A lone tryptophan sat among leucines and charged side chains on one helix of the target, a RelE/ParE family toxin from a type II toxin-antitoxin system in Bacteroidota. That helix was the main docking site for an 85-residue minibinder and a ranked series of its variants. Every structure here was predicted, and every verdict on binding was computed from those models rather than measured.

The target sequence: MNYIVELFPKARLELLEARLWYEEQQQGLGKRFKEEVFRKIDLIQNNPLHYPLKKGLREAQTEVFPYLIVYKVVKSRNMIVIVSIFHTSRHPKKKH

The starting binder: MTKKEIYSALYSPEQLQVYAAIITRIFKLLIKVWKMKARQTKDRKDKKRYKDNAKGAKKHLKSLLKGGISDPVLEFIEMFMKEFL

Backbone model:
């Protein structure tokens, strides 16, 4: 079963920012970061219910880079929506 | 319908402030990254392209800081998303 993956505008901007930040640290590192993020998105697409559910959203962590991919499964539309991609030390302090 | 109008229809003023802050940081990073790439490359066509990209990012950063989010700023960012993503 192939869900359609869509990155929300905030997630697209956050991905670009992080990629550029890593590229400034070391040439080619931003590309490696992007590759790991999309590899994780592929894993999400293949098994979308695998990762932890927190307050209606799921969180998948990248392995080498300390980032969270926050997403929602919209079964009625056969979609996975990536709502945010952010550094784990920035994890929202939202206790609901 | 402009890109700015779509953003304003979908997002609160507070969310638009967050987007402007992220976009500001992106432009600053783009300038740094392309200047770095221009210094490191030996290919003349790539060196010129990186320098031109840095100039474009600097111009759009000035526009963003003066007038906020606009269609030219958003179009410039989308061009880089296509190139990098």
């Amino acid at each position: 079963m192939n869900y359609i993956v869509e990155l929300f505008p905030k997630a697209r901007l956050e991905l670009l920012e992080a990629r550029l930040w890593y590229e400034e640290q070391q040439q080619g590192l931003g590309k490696r970061f992007k590759e790991e993020v999309f590899r994780k998105i592929d894993l999400i697409q293949n098994n979308p219910l695998h990762y932890p559910l927190k307050k209606g959203l799921r969180e998948a962590q990248t392995e080498v880079f300390p980032y969270l991919i926050v997403y929602k499964v919209v079964k009625s539309r056969n979609m996975i929506v990536i709502v945010s991609i952010f550094h784990t030390s920035r994890h929202p302090k939202k206790k609901h | 319908m402009t890109k700015k109008e779509i953003y304003s229809a979908l997002y609160s003023p507070e969310q638009l402030q967050v987007y402007a802050a992220i976009i500001t940081r992106i432009f600053k990073l783009l300038i740094k990254v392309w200047k770095m790439k221009a210094r490191q490359t030996k290919d003349r066509k790539d060196k010129k392209r990186y320098k031109d990209n840095a100039k474009g990012a600097k111009k759009h950063l000035k526009s963003l800081l003066k007038g906020g989010i606009s269609d030219p700023v958003l179009e410039f960012i989308e061009m880089f998303m296509k190139e990098f993503l």

The binder laid its second helix along target L13, E17, L20 and the tryptophan, W21, while its fourth helix met target R12, L16 and R19. Each variant was built on the current lead, the best design up to that point, and compared with it.

## Variant 1: Y7F/I22Q/R25P

Binder Y7 grazed target P9, I22 rested on target L13, and R25 formed a salt bridge with target E17. With all three swapped, the variant ranked far lower. Neither F7 nor Q22 held a steady contact, and the salt bridges to target E17 and R12 disappeared. Proline may have strained the helix, though its share of the loss was not isolated.

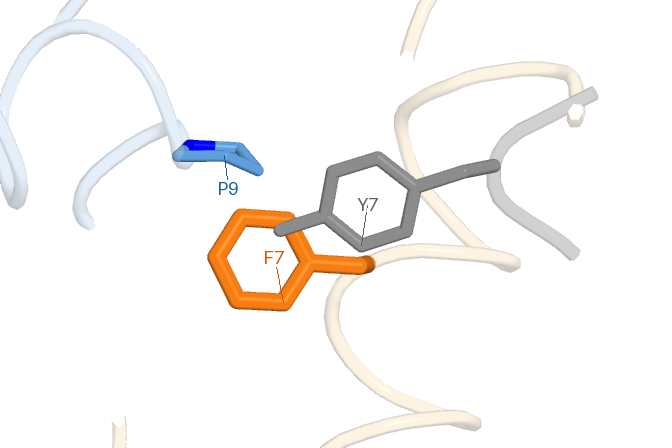
Y7F near target P9, with the old binder laid onto the new pose, the old side chain gray, the new one orange and the target's residues blue. Throughout, dashed lines are the polar contacts of just the one model drawn; the text counts only contacts that most of the models share.

## Variant 2: I22L

Binder I22, which lay against target L13, became its isomer leucine. Predicted affinity increased, making this the current lead. L22 kept target L13 and also reached E17. In these surroundings, branching farther from the backbone probably let the side chain cover more of the target helix.

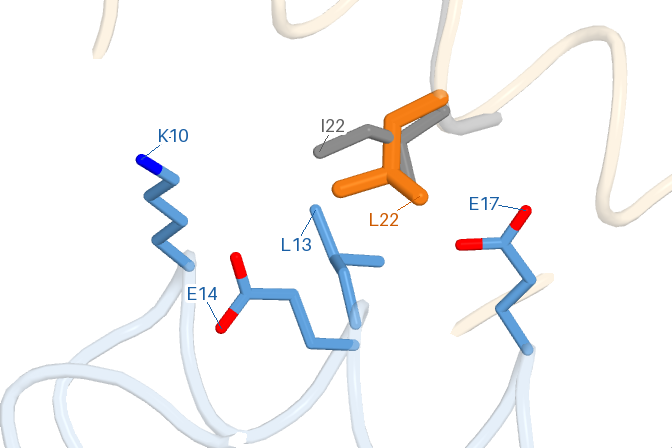
I22L beside target K10, L13, E14 and E17.

## Variant 3: R25L/E78M

These swaps replaced two salt-bridging residues, binder R25 opposite target E17 and binder E78 opposite target R12. The modelled interface deteriorated sharply, and the binder could no longer be placed reliably. The charge pairs may have helped to align the two binder helices, which hydrophobic side chains would do less specifically.

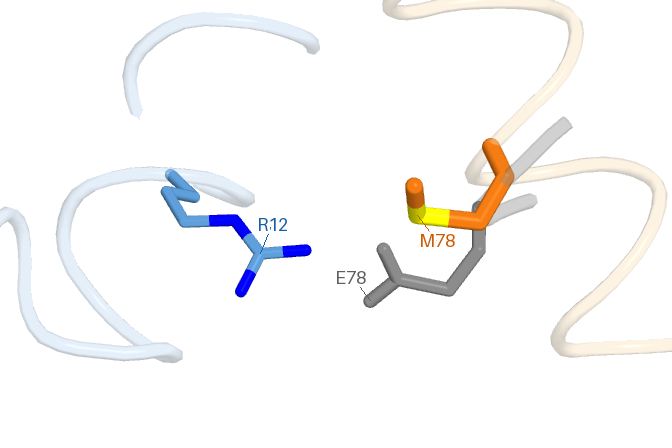
E78M near target R12, with the variant laid onto the earlier design's pose.

## Variant 4: S8E/I23L/Q40D

Binder S8 had no regular partner, I23 touched target L13, and Q40 skimmed target Q27. The combination ranked higher, and all three swaps joined I22L in the current lead. L23 still touched target L13, while E8 and D40 made no lasting contact. The contacts did not explain the gain, and no single swap could be credited.

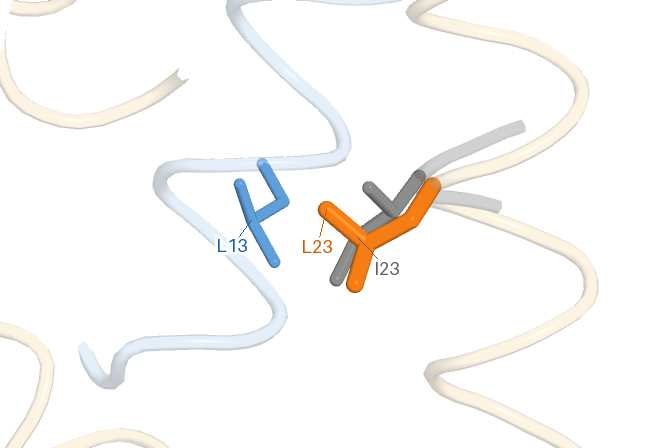
I23L against target L13.

## Variant 5: V33N/M81Q

Amides replaced binder V33, which covered target L20 and E24, and binder M81, which lay across target R12 and L13. Predicted affinity decreased. N33 hydrogen-bonded to the backbone of target L20, but Q81 only brushed the target, and binder K37 lost a salt bridge to target E23. The new bond apparently could not make up for these losses.

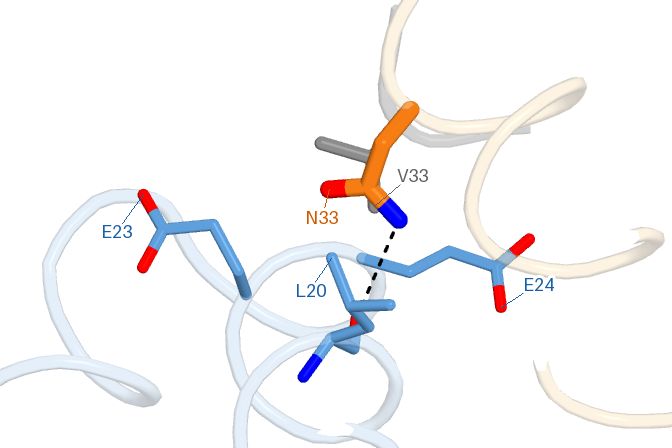
V33N with target L20, E23 and E24.

## Variant 6: M36Y

Binder M36, which leaned on target E24, became tyrosine. The swap was predicted to be tolerated, with about the same rank, and was not kept. Y36 hydrogen-bonded to target E23, including its backbone, and touched target Q27. At the edge of the site, such bonds may have been worth little more than bonds to water.

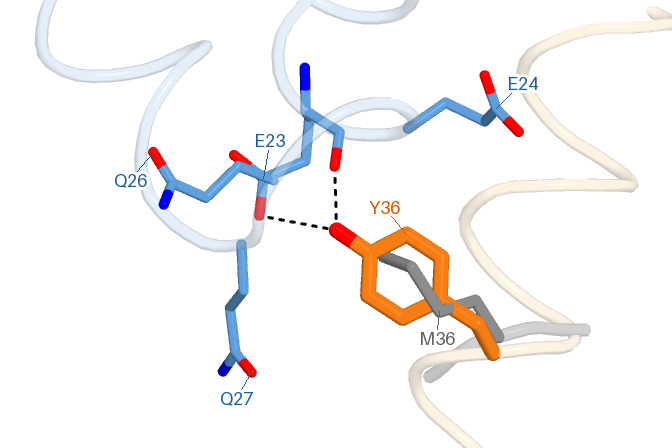
M36Y among target E23, E24, Q26 and Q27.

## Variant 7: R25M/L29S

Binder R25 paired with target E17, and binder L29 nestled among target E17, L20 and W21. Swapping both was predicted to be severely damaging. M25 still touched target E17 but had no charge to offer, and S29 reached only target L20. Either the missing salt bridge or the lost tryptophan contact could have been responsible, or both.

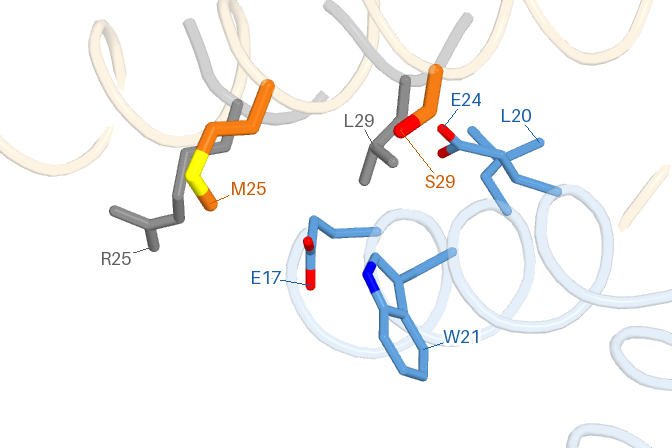
R25M/L29S facing target E17, L20, W21 and E24.

## Variant 8: Y19I/L22K

Binder Y19 covered target P9, K10 and L13 and hydrogen-bonded to the K10 backbone, while binder L22 spanned target L13, E14 and E17. After both swaps, predicted affinity was essentially unchanged, so the current lead stayed. K22 formed a salt bridge with target E17 but came close to the positive target R90. I19 made only faint contact, while binder Y7 and L10 settled onto target P9. Gains and losses plausibly cancelled.

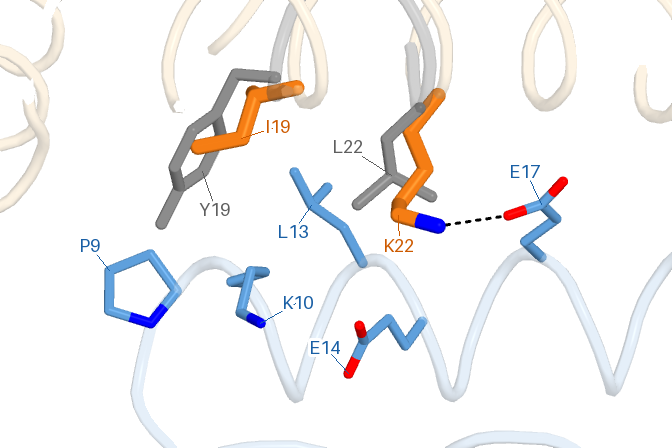
Y19I/L22K with target P9, K10, L13, E14 and E17.

## Variant 9: L23I/F84H

Binder L23 touched target L13, and binder F84 spread over target L16, R19 and L20. This pair of swaps ranked lower. I23 retained its contact, whereas H84 kept only a backbone hydrogen bond to target R19. Losing the phenyl ring's packing was a likely cost, although undoing I23L may also have mattered.

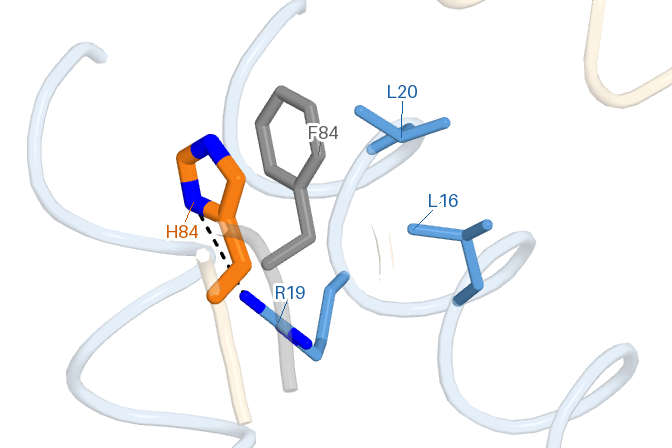
F84H beside target L16, R19 and L20.

## Variant 10: L22H

Histidine took the place of binder L22 against target L13, E14 and E17. Predicted affinity decreased steeply. Yet H22 kept those neighbours and added a hydrogen bond to target E17, while binder Y19 lost its packing against target K10. A rigid, polar ring may have fitted poorly beside the tyrosine, but the contacts hardly explained so large a drop.

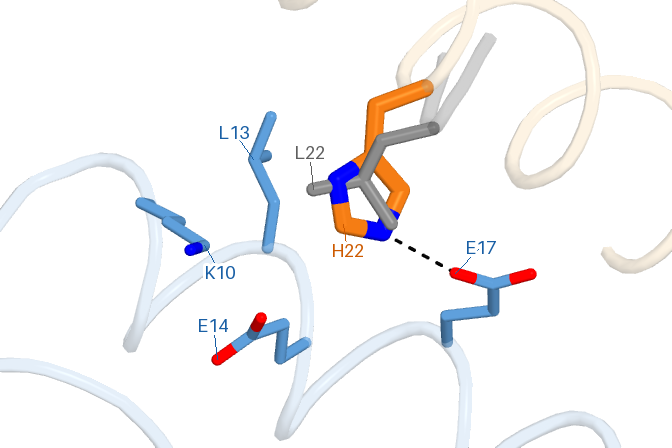
L22H among target K10, L13, E14 and E17.

## Variant 11: I6T/L29S/L30R

Binder I6 lightly touched target P9 and L13, L29 met target E17, L20 and W21, and L30 also pressed on target L20. The variant ranked far lower and yielded no dependable binding geometry. Removing two leucines from around target L20 probably broke up a hydrophobic cluster, though the three swaps could not be separated.

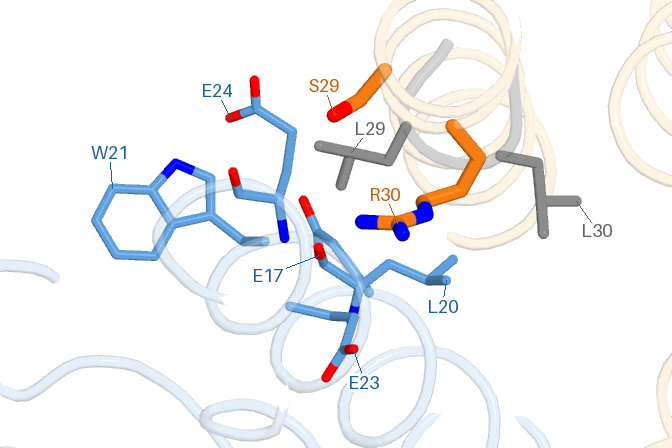
L29S/L30R near target E17, L20 and W21, with the variant laid onto the earlier design's pose.

## Variant 12: M81R

Binder M81, lying on target R12 and L13, became arginine. The modelled interface deteriorated badly. R81 lost that packing and brought a positive charge close to target R12. Like the earlier glutamine variant, this suggested a need for nonpolar contact here, with repulsion as an added penalty.

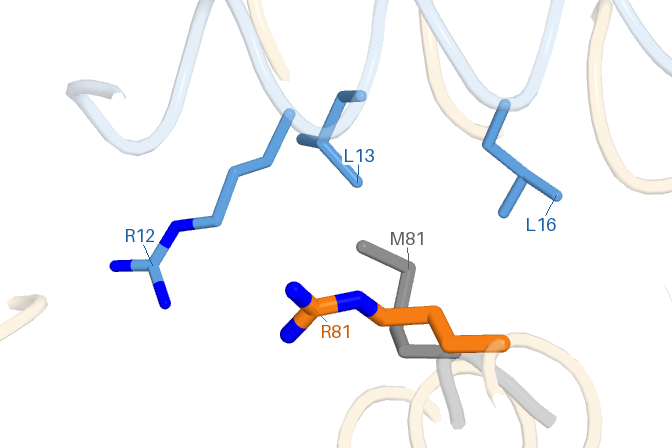
M81R beside target R12, L13 and L16.

## Variant 13: L22N/M81I

Binder L22 and M81 shared target L13, the former also reaching target E14 and E17, the latter target R12. The two swaps were predicted to be highly damaging. N22 scarcely reached target L13, and I81 held only target R12. Thinning the cover over that leucine from both helices was the likely cause.

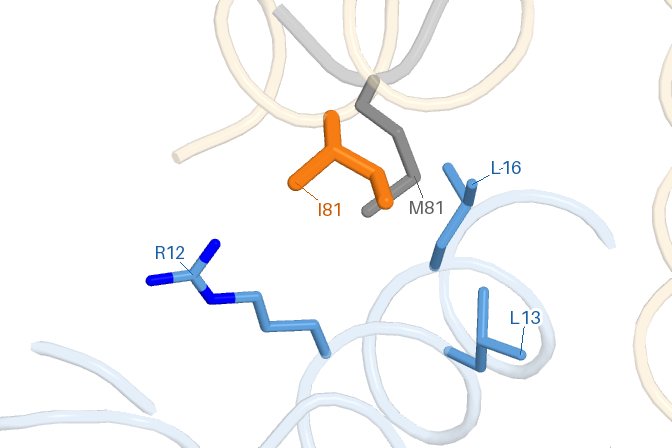
M81I with target R12, L13 and L16.

## Variant 14: L22I

Binder L22, in contact with target L13, E14 and E17, returned to the starting isoleucine. The result ranked far lower than the current lead. The binder shifted, leaving I22 on target P9 and L13 and taking binder M36 off target E24. With its neighbours unchanged, the β-branched side chain seemed unable to sit where leucine had.

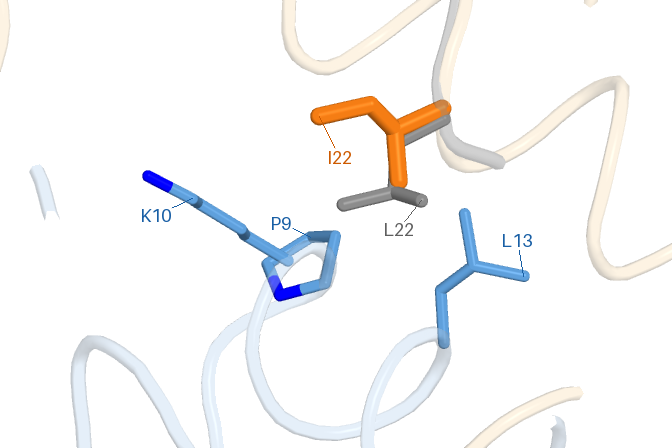
L22I near target P9, K10 and L13, with the old binder laid onto the new pose.

## Variant 15: E5Q/L30I/F84I

Binder E5 formed a salt bridge with target R12 while lying near the negative target E6. Binder L30 touched target L20, and F84 covered target L16, R19 and L20. With these three swaps the modelled interface deteriorated. Q5 had no steady partner, I30 stayed on target L20, and I84 lost that leucine while adding a backbone hydrogen bond to target K34. Shorter reach at position 84 may have contributed, as may the loss of the salt bridges from binder E5 and K37.

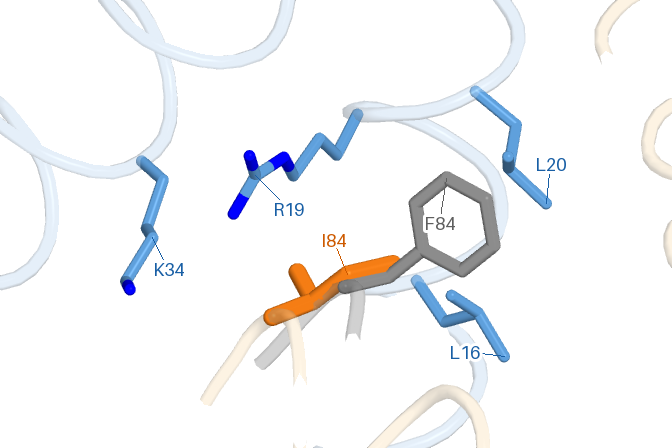
F84I among target L16, R19, L20 and K34.

## Variant 16: L22N/M36V/I77L

Binder L22 spanned target L13, E14 and E17, M36 met target E24, and I77 grazed target L13 and L16. A large decrease in predicted affinity followed the swaps. N22 again made only glancing contact, V36 fell out of reach, and L77 behaved much like isoleucine. The short, polar asparagine, shared with variant 13, was the main suspect, though it was never tested alone.

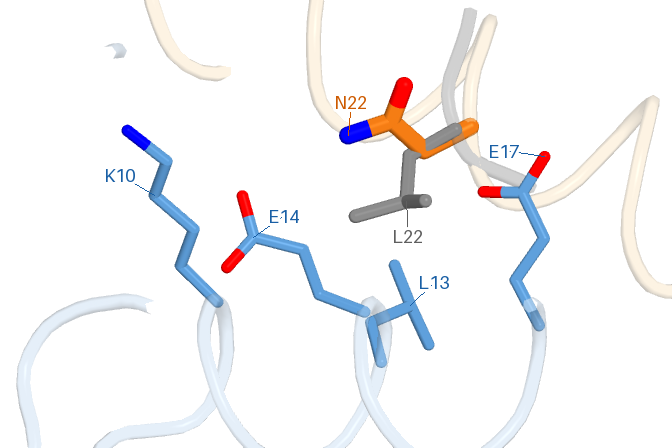
L22N beside target K10, L13, E14 and E17.

## Variant 17: L29F

Phenylalanine replaced binder L29 amid target E17, L20 and W21. This single swap was predicted to be very damaging, and no trustworthy pose emerged. Because both residues are hydrophobic, shape was the probable issue: the space beside the tryptophan may have been too tight for a ring.

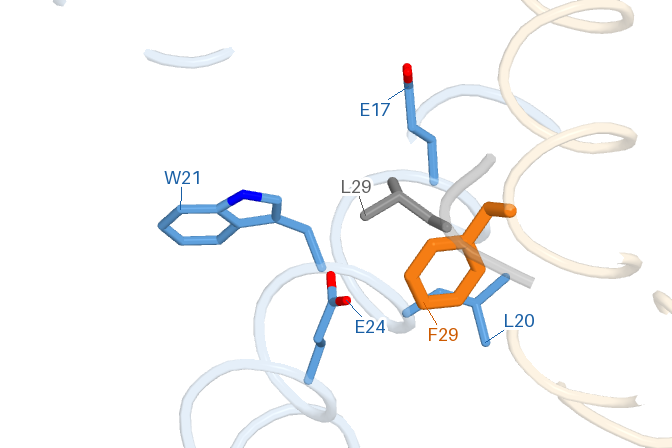
L29F near target E17, L20, W21 and E24, with the variant laid onto the earlier design's pose.

## Variant 18: K37T

Binder K37, the salt-bridge partner of target E23, became threonine. The variant ranked much lower. T37 made no stable contact, although binder K32 gained a salt bridge to target E24. The lost charge pair may have been only part of the story, since threonine also suits helices less well than lysine does.

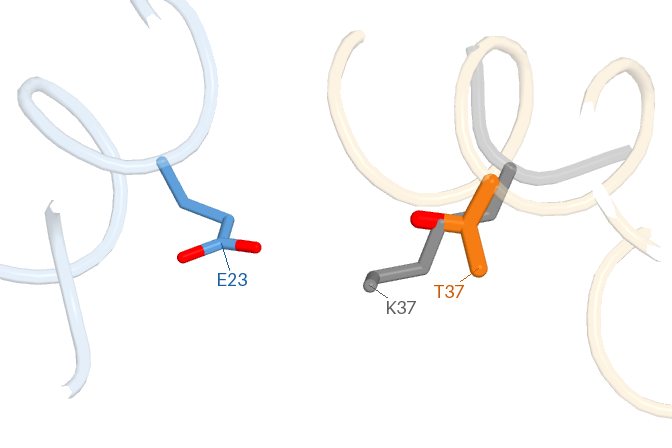
K37T opposite target E23.

## Variant 19: Y19I/L22I

Isoleucine replaced both binder Y19, on target P9, K10 and L13, and binder L22, on target L13, E14 and E17. The modelled interface improved, and this became the current lead. I19 touched target K10, and I22 met target K10, L13 and E17. Binder Y7 closed onto target P9 and L13, and binder L10 onto P9, although binder K37 lost its salt bridge.

Only Y19I separated this design from variant 14, so the value of I22 depended on its neighbour. The same first-helix contacts had appeared in variant 8, suggesting that removing the bulky tyrosine let that helix approach.

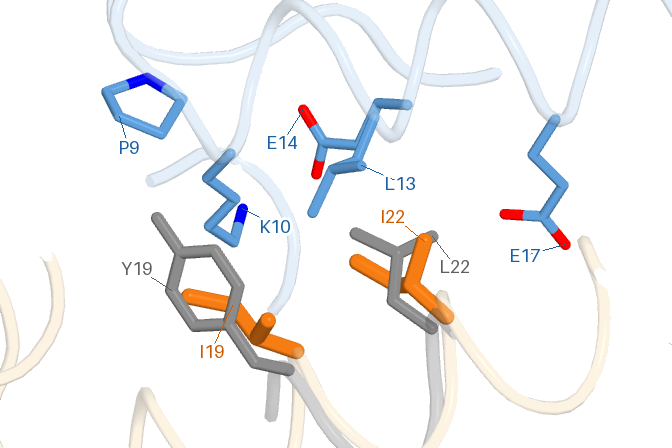
Y19I/L22I with target P9, K10, L13, E14 and E17.

## What the predictions favored

Variant 19 was the best overall. It ranked far higher than the start, from which it differed by S8E/Y19I/I23L/Q40D, and its interface was predicted with confidence.

Its sequence: MTKKEIYEALYSPEQLQVIAAILTRIFKLLIKVWKMKARDTKDRKDKKRYKDNAKGAKKHLKSLLKGGISDPVLEFIEMFMKEFL

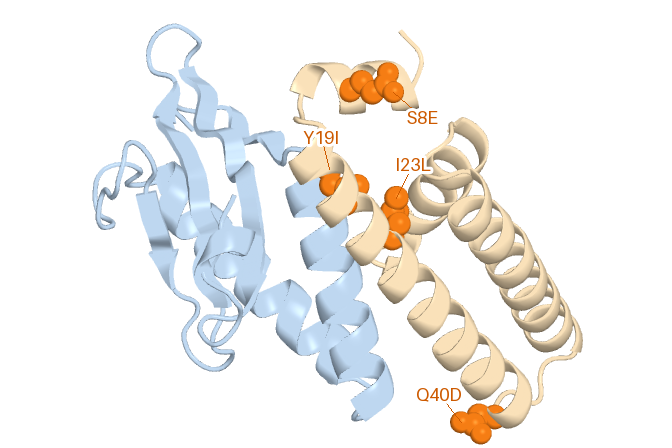
The whole final complex, with the target pale blue, the binder pale orange and side chains that differ from the start shown as orange spheres.

The predictions favored closely fitted hydrophobic cover over target L13, L16, L20 and W21. The binder's second helix supplied it through I22, L23, I26, L29 and L30, and its fourth through M81 and F84. Leucine at 29, methionine at 81 and phenylalanine at 84 fared best among the residues tried, though several alternatives came with other swaps. Binder positions 19 and 22 were best chosen together: leucine at 22 beside tyrosine or, better still, two isoleucines, with the first helix resting on target P9.

Around that core, the models preferred complementary charges, with binder R25 facing target E17 and binder E78 facing target R12, and they favored lysine over threonine at binder position 37. They argued against proline within the main helix, small polar residues in the core, a ring at 29, a positive charge at 81, and giving up hydrophobic fit for an extra hydrogen bond.